Researcher: The target is an ADP-ribosylglycohydrolase family protein from Paenibacillus alginolyticus.

Target sequence: MAWREASNSHVKNGIYGEMCVSAMMAAAAVTADIETIVIAGLTEIPEKSRLAEDIYRIIAWKKETISWEDAIDRIHQQYDEESPLHWCHTNANAMIVALGFLFEINP

Starting minibinder: MPQENKNRLVRVLRLQIEASKYYRKRIRALPSFKGFVRSARGALGEYLRVARLAGDPRFDELVEEFERLVEEMERDVEERERRARQ

Structure prediction before any mutation:
């Protein structure tokens, strides 16, 4: 059933998000190299997963020198266009952690 | 843990808090908000683990702030579900 598969995907994406965050935090405890930290998170999740795709987008957006607020707006807008009522918001915390390592927040 | 790592973790958690407040405003009315809040609780668990390694009072304060935010969001979810039952 399509809704059951989407629900199961939602649960699996939640687990991948937790694994990704755990790996980034573990790496951050032992290295200051941002690339190594973010790669540690990426290696814990499927290469072709939606979460991996979203983290690569955050990396690309960092290269465009947009603000973290703009990056969050793009994430929200993209999820609304594709799946406003679906699991996509479950990945947002992993992406926010990745943003935190890649972007600087101004005081 | 080296000071550079501690400083970076403080910045990451500050961004986590502000980004979570920002995102909450956009999705708090959506059915998917519950999923976001659940994953935020998971992230808090990871920050608590790394806080023990860092031993940094600045980071400890921010973890407490993030915990309060997660609790607020959990109350939002509970209230939304209560109203949906009426």
């Amino acid at each position: 059933m399509a809704w059951r598969e989407a629900s199961n995907s939602h649960v699996k994406n939640g687990i991948y998000g937790e694994m990704c965050v755990s790996a980034m935090m573990a790496a951050a405890a032992v290295t200051a190299d941002i690339e190594t930290i973010v790669i540690a998170g990426l290696t814990e999740i499927p290469e072709k997963s939606r979460l991996a795709e979203d983290i690569y987008r955050i990396i690309a957006w960092k290269k465009e020198t947009i603000s973290w607020e703009d990056a969050i707006d793009r994430i929200h807008q993209q999820y609304d266009e594709e799946s406003p009522l679906h699991w996509c918001h479950t990945n947002a915390n992993a992406m926010i952690v990745a943003l935190g390592f890649l972007f600087e927040i101004n005081p | 843990m080296p000071q550079e790592n501690k400083n970076r973790l403080v910045r990451v958690l500050r961004l986590q808090i502000e980004a979570s407040k920002y995102y909450r405003k956009r999705i708090r009315a959506l059915p998917s908000f519950k999923g976001f809040v659940r994953s935020a609780r998971g992230a808090l668990g990871e920050y608590l683990r790394v806080a023990r390694l860092a031993g940094d009072p600045r980071f400890d304060e921010l973890v407490e702030e993030f915990e309060r935010l997660v609790e607020e969001m959990e109350r939002d979810v509970e209230e939304r579900e209560r109203r949906a039952r009426q």

Modeller: All structures and binding effects here are model predictions, so experiments might show otherwise.

Researcher: Up, down or flat: predicted binding after the binder edits p.Glu18Ile and p.Leu30Ser?

Modeller: Down. In the binder's first helix, Glu18 lies against target Trp68 and Ile105, while isoleucine retains only Trp68. Position 30, in the second helix, hardly reaches the target with either residue. Thinner packing may be responsible, but the edits cannot be separated.

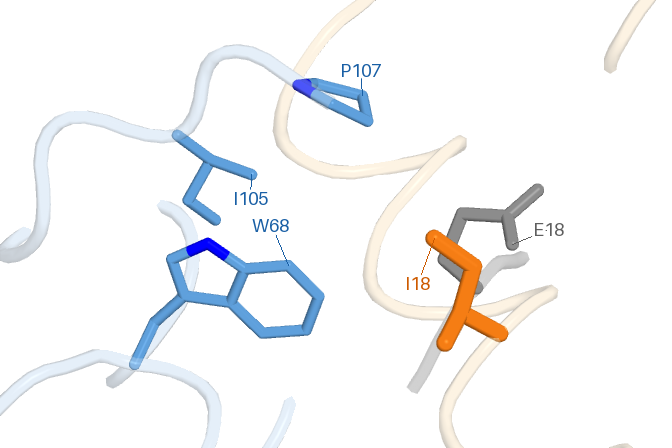
p.Glu18Ile near target Trp68 and Ile105, with the old side chain gray, the new one orange and target residues blue. Only one of the repeated predictions is pictured each time, with dashes for its possible hydrogen bonds; the discussion ignores those that don't recur across predictions.

Researcher: Assume p.Ser39Trp is introduced. Is binding predicted to drop?

Modeller: No, it is predicted to stay level. Ser39, in the second helix, hydrogen-bonds to target Asn93 and the Thr90 backbone. Tryptophan gives up those bonds but spreads over target Gly14, Glu18, Thr90 and Asn93, which may compensate. The starting design remains the parent sequence.

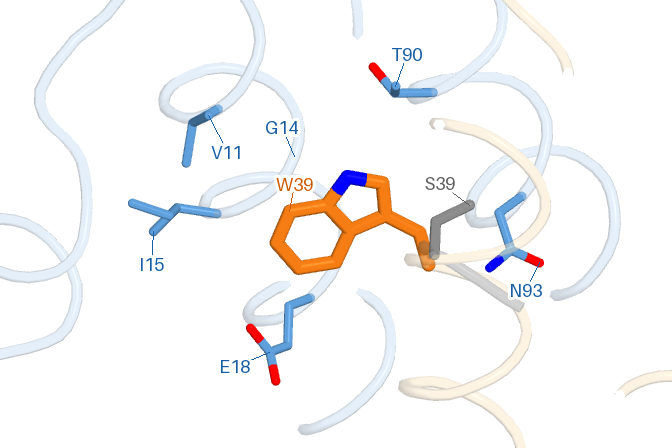
p.Ser39Trp with target Gly14, Glu18, Thr90 and Asn93.

Researcher: What is your best estimate: do p.Tyr22Phe and p.Ser39His strengthen, weaken or preserve binding?

Modeller: They weaken it, by this estimate. Without its hydroxyl, first-helix residue 22 loses a hydrogen bond to target Asp73. His39 exchanges serine's bonds for one to target Glu18. Either change could account for the drop.

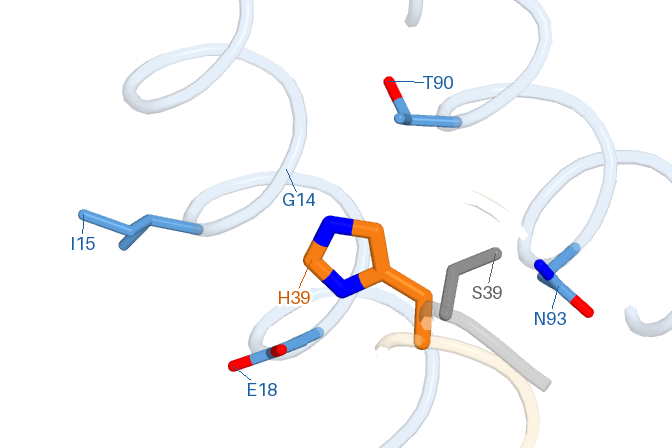
p.Ser39His with target Gly14, Glu18, Thr90 and Asn93.

Researcher: Quick question: does p.Arg8Trp improve predicted binding?

Modeller: No, it is predicted to bind worse. Like arginine, tryptophan at this first-helix site bonds to the target's Ala32 backbone and touches Ile34 and Phe101. Further along, binder Tyr23 loses its bond to target His89, but the local contacts offer no clear explanation.

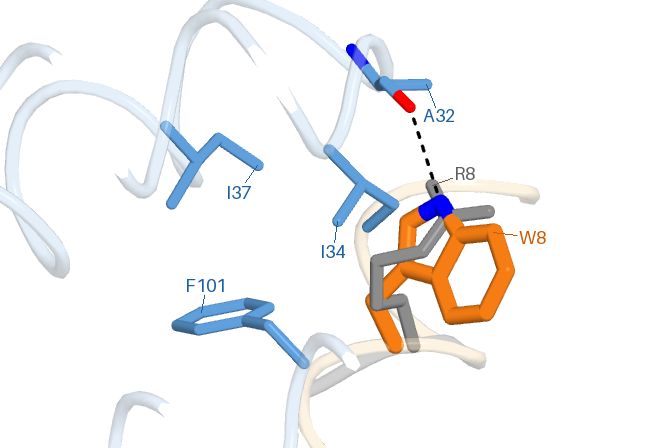
p.Arg8Trp with target Ala32, Ile34 and Phe101.

Researcher: Is the binder predicted to be worse than the parent sequence after p.Arg8Ile and p.Ala19Leu?

Modeller: No, about the same. Ile8 keeps the nonpolar contacts with target Ile34 and Phe101 but cannot supply arginine's hydrogen bond. Leu19, in the first helix, still meets target Ile72 and Ile96 but loses Trp68. Their effects could be small or could cancel, and neither edit is kept.

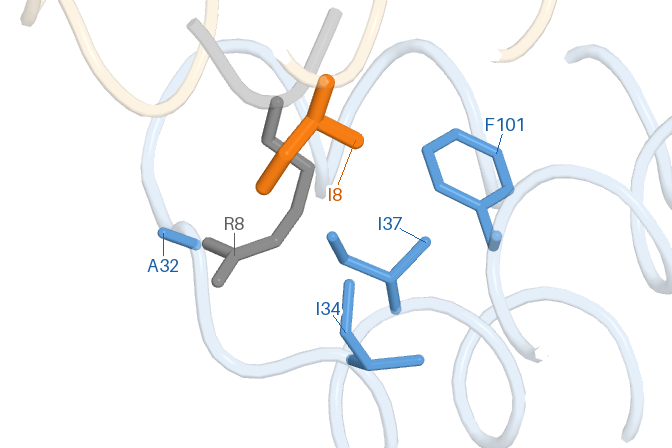
p.Arg8Ile with target Ala32, Ile34 and Phe101.

Researcher: Does p.Arg26Asn improve modelled complementarity at the interface?

Modeller: Yes, predicted binding improves. Arg26, at the end of the first helix, forms a salt bridge with target Asp73 and touches His76. Asn26 forfeits the bridge, stays against His76 and bonds to it through its own backbone. Binder Tyr22 also reaches His76, so the shorter residue may let this region settle better. The edit joins the parent sequence.

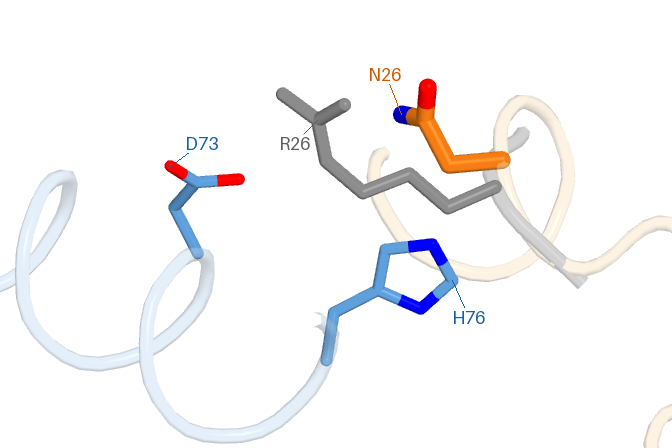
p.Arg26Asn with target Asp73 and His76.

Researcher: Up, down or flat in the predictions after p.Ala43Asn?

Modeller: Up. Ala43, in the second helix, only grazes target Asn93. Asparagine reaches target Val21 and hydrogen-bonds to the Asn93 backbone, so a modest polar extension seems to use space that alanine leaves empty. This edit is carried forward too.

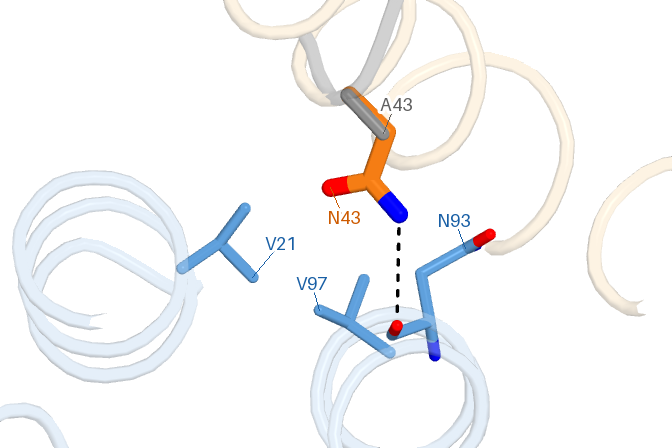
p.Ala43Asn with target Val21, Asn93 and Val97.

Researcher: Suppose the next step brings p.Arg8Met and p.Phe36Leu. Is binding predicted to drop?

Modeller: Yes, sharply. Met8 keeps nonpolar contacts but loses the salt bridge that Arg8 now makes with target Glu104. In the second helix, Phe36 covers target Asn93 and Ile96, with a backbone bond to Asn93, whereas leucine touches only His89. Since an earlier pair tolerates losing Arg8, I suspect the missing ring, though neither edit is isolated.

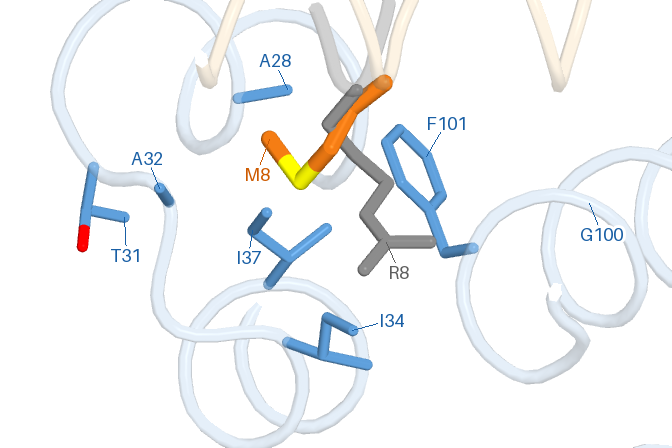
p.Arg8Met with target Ala32, Ile34, Ile37 and Phe101.

Researcher: By your estimate, does p.Leu15Asn strengthen, weaken or preserve binding?

Modeller: It weakens predicted binding. Leu15, midway along the first helix, rests against target Trp68, Leu99 and Gly100. Asparagine gains bonds to the target's Gly100 and Phe103 backbone but leaves Trp68 and Leu99. Those bonds apparently do not repay the lost hydrophobic packing.

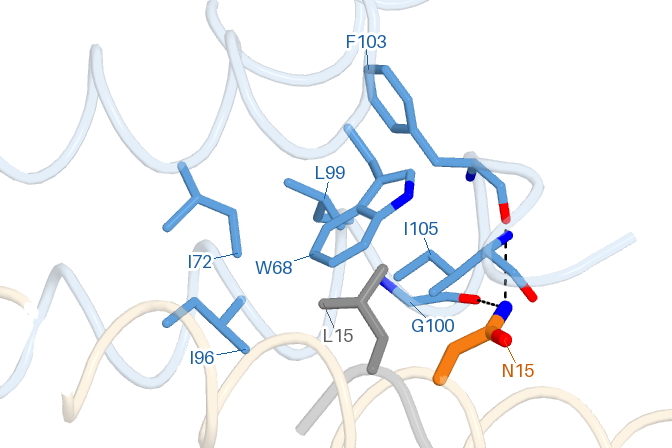
p.Leu15Asn with target Trp68, Leu99, Gly100 and Phe103.

Researcher: Does p.Glu46Tyr make the binder bind better in the model?

Modeller: No, much worse. Glu46, in the second helix, sits against target Val21 and Ser22. Tyrosine keeps both and adds a bond to the target's Glu18 backbone, yet binder Leu15 loses target Gly100 and binder Glu18 loses target Trp68. The ring may be disturbing the wider fit.

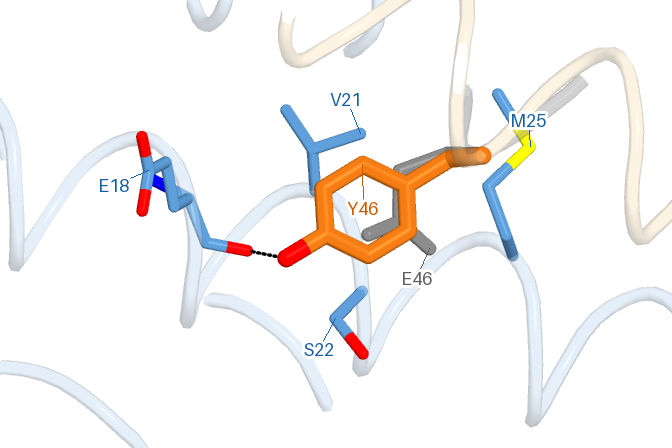
p.Glu46Tyr with target Glu18, Val21, Ser22 and Met25.

Researcher: With p.Arg11Asn and p.Ile27Asn, is predicted binding worse than for the parent sequence?

Modeller: No, it is better. First-helix Arg11 trades its salt bridge to target Glu104 for asparagine's hydrogen bonds to the backbone of Gly100, Phe103 and Ile105. An amide can both donate and accept, which suits exposed backbone. In the binder's connecting loop, residue 27 moves from target Glu81 and His89 to His76. This step cannot divide the credit, and both edits are kept.

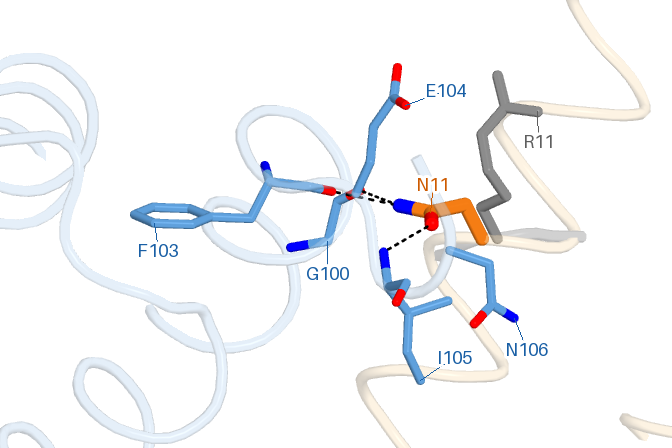
p.Arg11Asn with target Gly100, Phe103, Glu104 and Ile105.

Researcher: Do p.Ala19Leu and p.Ser39Ile improve the modelled fit?

Modeller: No, predicted binding worsens. Leu19 keeps target Ile96 but exchanges Ile72 for Asn93. Ile39 touches target Thr90 and Asn93 and cannot make serine's hydrogen bond to the latter. That loss is a plausible cost, though either edit may contribute.

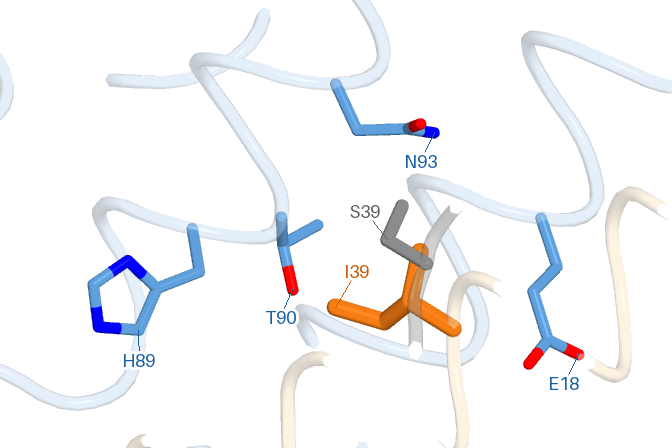
p.Ser39Ile with target His89, Thr90 and Asn93.

Researcher: Predicted binding after p.Leu53Phe: up, down or flat?

Modeller: Flat. Leu53, in the second helix, just brushes target Ala29, and phenylalanine finds no lasting partner. The position seems too peripheral for a ring to help, and the parent sequence stays.

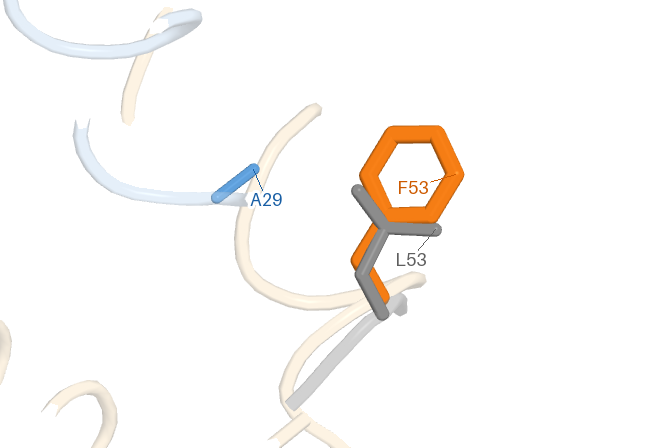
p.Leu53Phe with target Ala29.

Researcher: Assume p.Glu46Ala goes in. Is binding predicted to drop?

Modeller: Yes. Alanine scarcely reaches target Val21 and Ser22, where glutamate rests, and the binder settles in a different position. Taken with tyrosine, this suggests that the site needs some reach without a bulky ring.

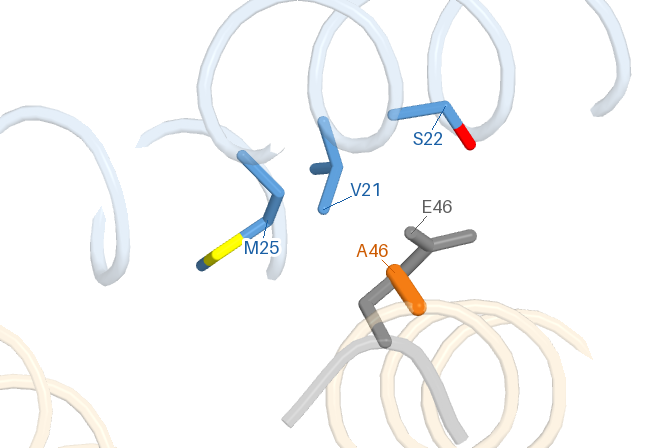
p.Glu46Ala with target Val21, Ser22 and Met25.

Researcher: Would you estimate that p.Ser39Tyr strengthens, weakens or preserves binding?

Modeller: It weakens it greatly, by this estimate. Tyrosine touches target His89 and bonds to Thr90, but serine's bond to target Asn93 disappears, as do those from binder Phe36 and Asn43. Disruption around Asn93 is the likely cost. Size alone cannot explain it, because tryptophan is tolerated in the starting design.

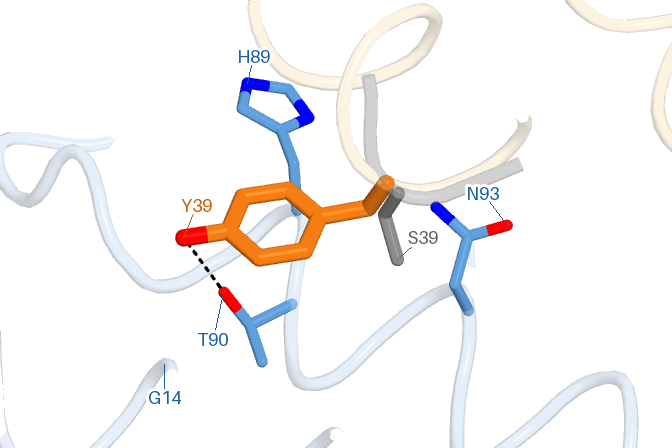
p.Ser39Tyr with target His89, Thr90 and Asn93.

Researcher: Does p.Ala40Arg give better predicted binding?

Modeller: No, far worse. Ala40, in the second helix, has only a faint contact with target Asn93, while arginine lies against it and forms a hydrogen bond. However, first-helix contacts with target Phe101, Phe103 and Ile105 are lost. Accommodating the long, charged side chain may strain the fit elsewhere.

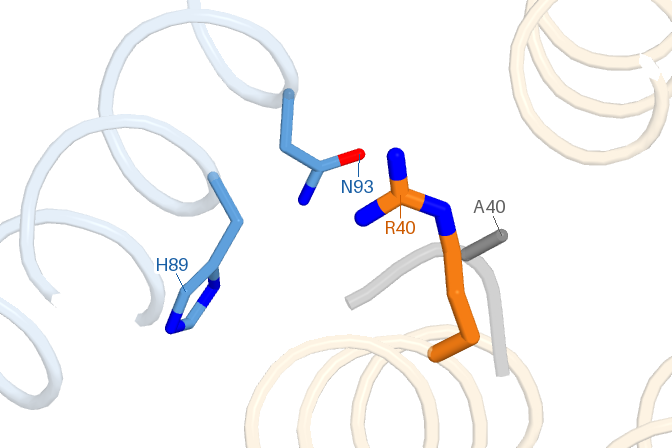
p.Ala40Arg with target His89 and Asn93.

Researcher: Is the binder predicted to be worse than the parent sequence after p.Asn11Arg?

Modeller: Yes, far worse. Arginine regains the salt bridge with target Glu104 and bonds to the Ile105 backbone, but loses asparagine's bonds to Gly100 and Phe103. Binder Asn27 is still present, so this reversal isolates Asn11 as important, probably through its grip on the target backbone.

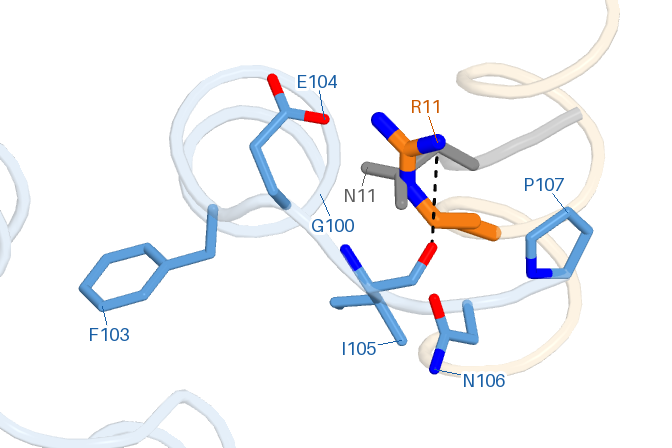
p.Asn11Arg with target Gly100, Phe103, Glu104 and Ile105.

Researcher: Do p.Glu4Asp and p.Asn11Asp improve modelled complementarity?

Modeller: No, predicted binding worsens. At the start of the first helix, the shorter Asp4 largely withdraws from target Ala32. Asp11 holds no stable contact, plausibly because a carboxylate cannot donate to backbone carbonyls and may be repelled by target Glu104. The edit at position 4 could share the blame.

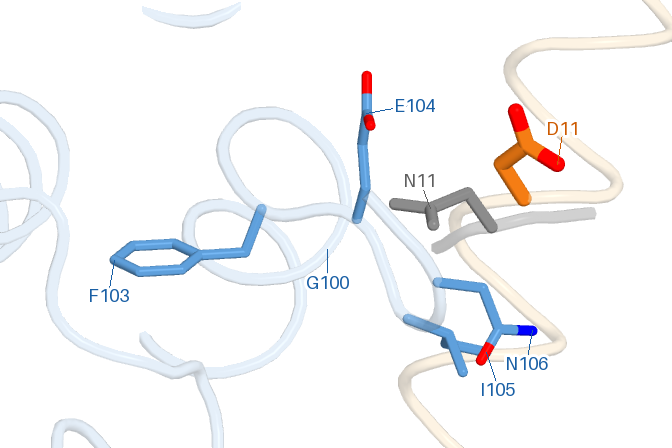
p.Asn11Asp with target Gly100, Phe103, Glu104 and Ile105.

Researcher: Which design comes out best overall?

Modeller: The one carrying p.Arg11Asn, p.Arg26Asn, p.Ile27Asn and p.Ala43Asn. It is predicted to bind far better than the start, with a confidently modelled interface.

Final sequence: MPQENKNRLVNVLRLQIEASKYYRKNNRALPSFKGFVRSARGNLGEYLRVARLAGDPRFDELVEEFERLVEEMERDVEERERRARQ

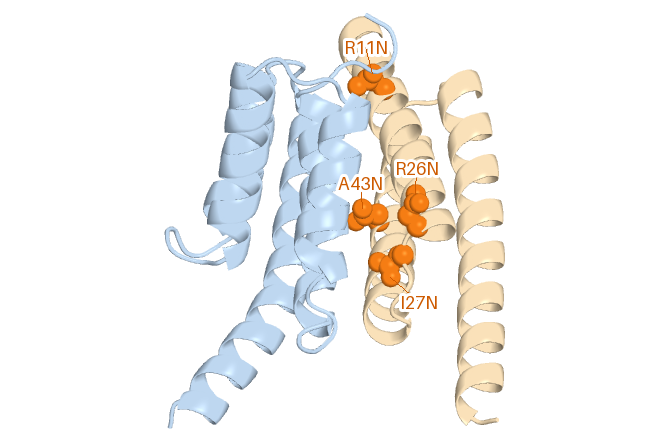
The final complex, with the target pale blue, the binder pale orange and side chains that differ from the start as orange spheres.

Researcher: What does this target want from a binder?

Modeller: Along the binder's first helix, the predictions favor a neutral amide at position 11 for the target backbone around Gly100 to Ile105, and a hydrophobic leucine at 15 against target Trp68. They prefer asparagine to arginine at 26, despite the lost salt bridge. Binder Tyr22, bonded to target Asp73, also looks worth keeping, though the evidence comes from paired edits.

On the second helix, they favor small or moderate residues around target Asn93: serine at 39, alanine at 40 and asparagine at 43. The ring of binder Phe36 probably helps there too, and glutamate at 46 suits target Val21 and Ser22.

The predictions argue against tryptophan at 8, arginine at 11 or 40, asparagine at 15, tyrosine at 39 or 46, and alanine at 46. Several of these add a hydrogen bond and still lower predicted binding, so a new contact is best judged alongside what the rest of the interface gives up.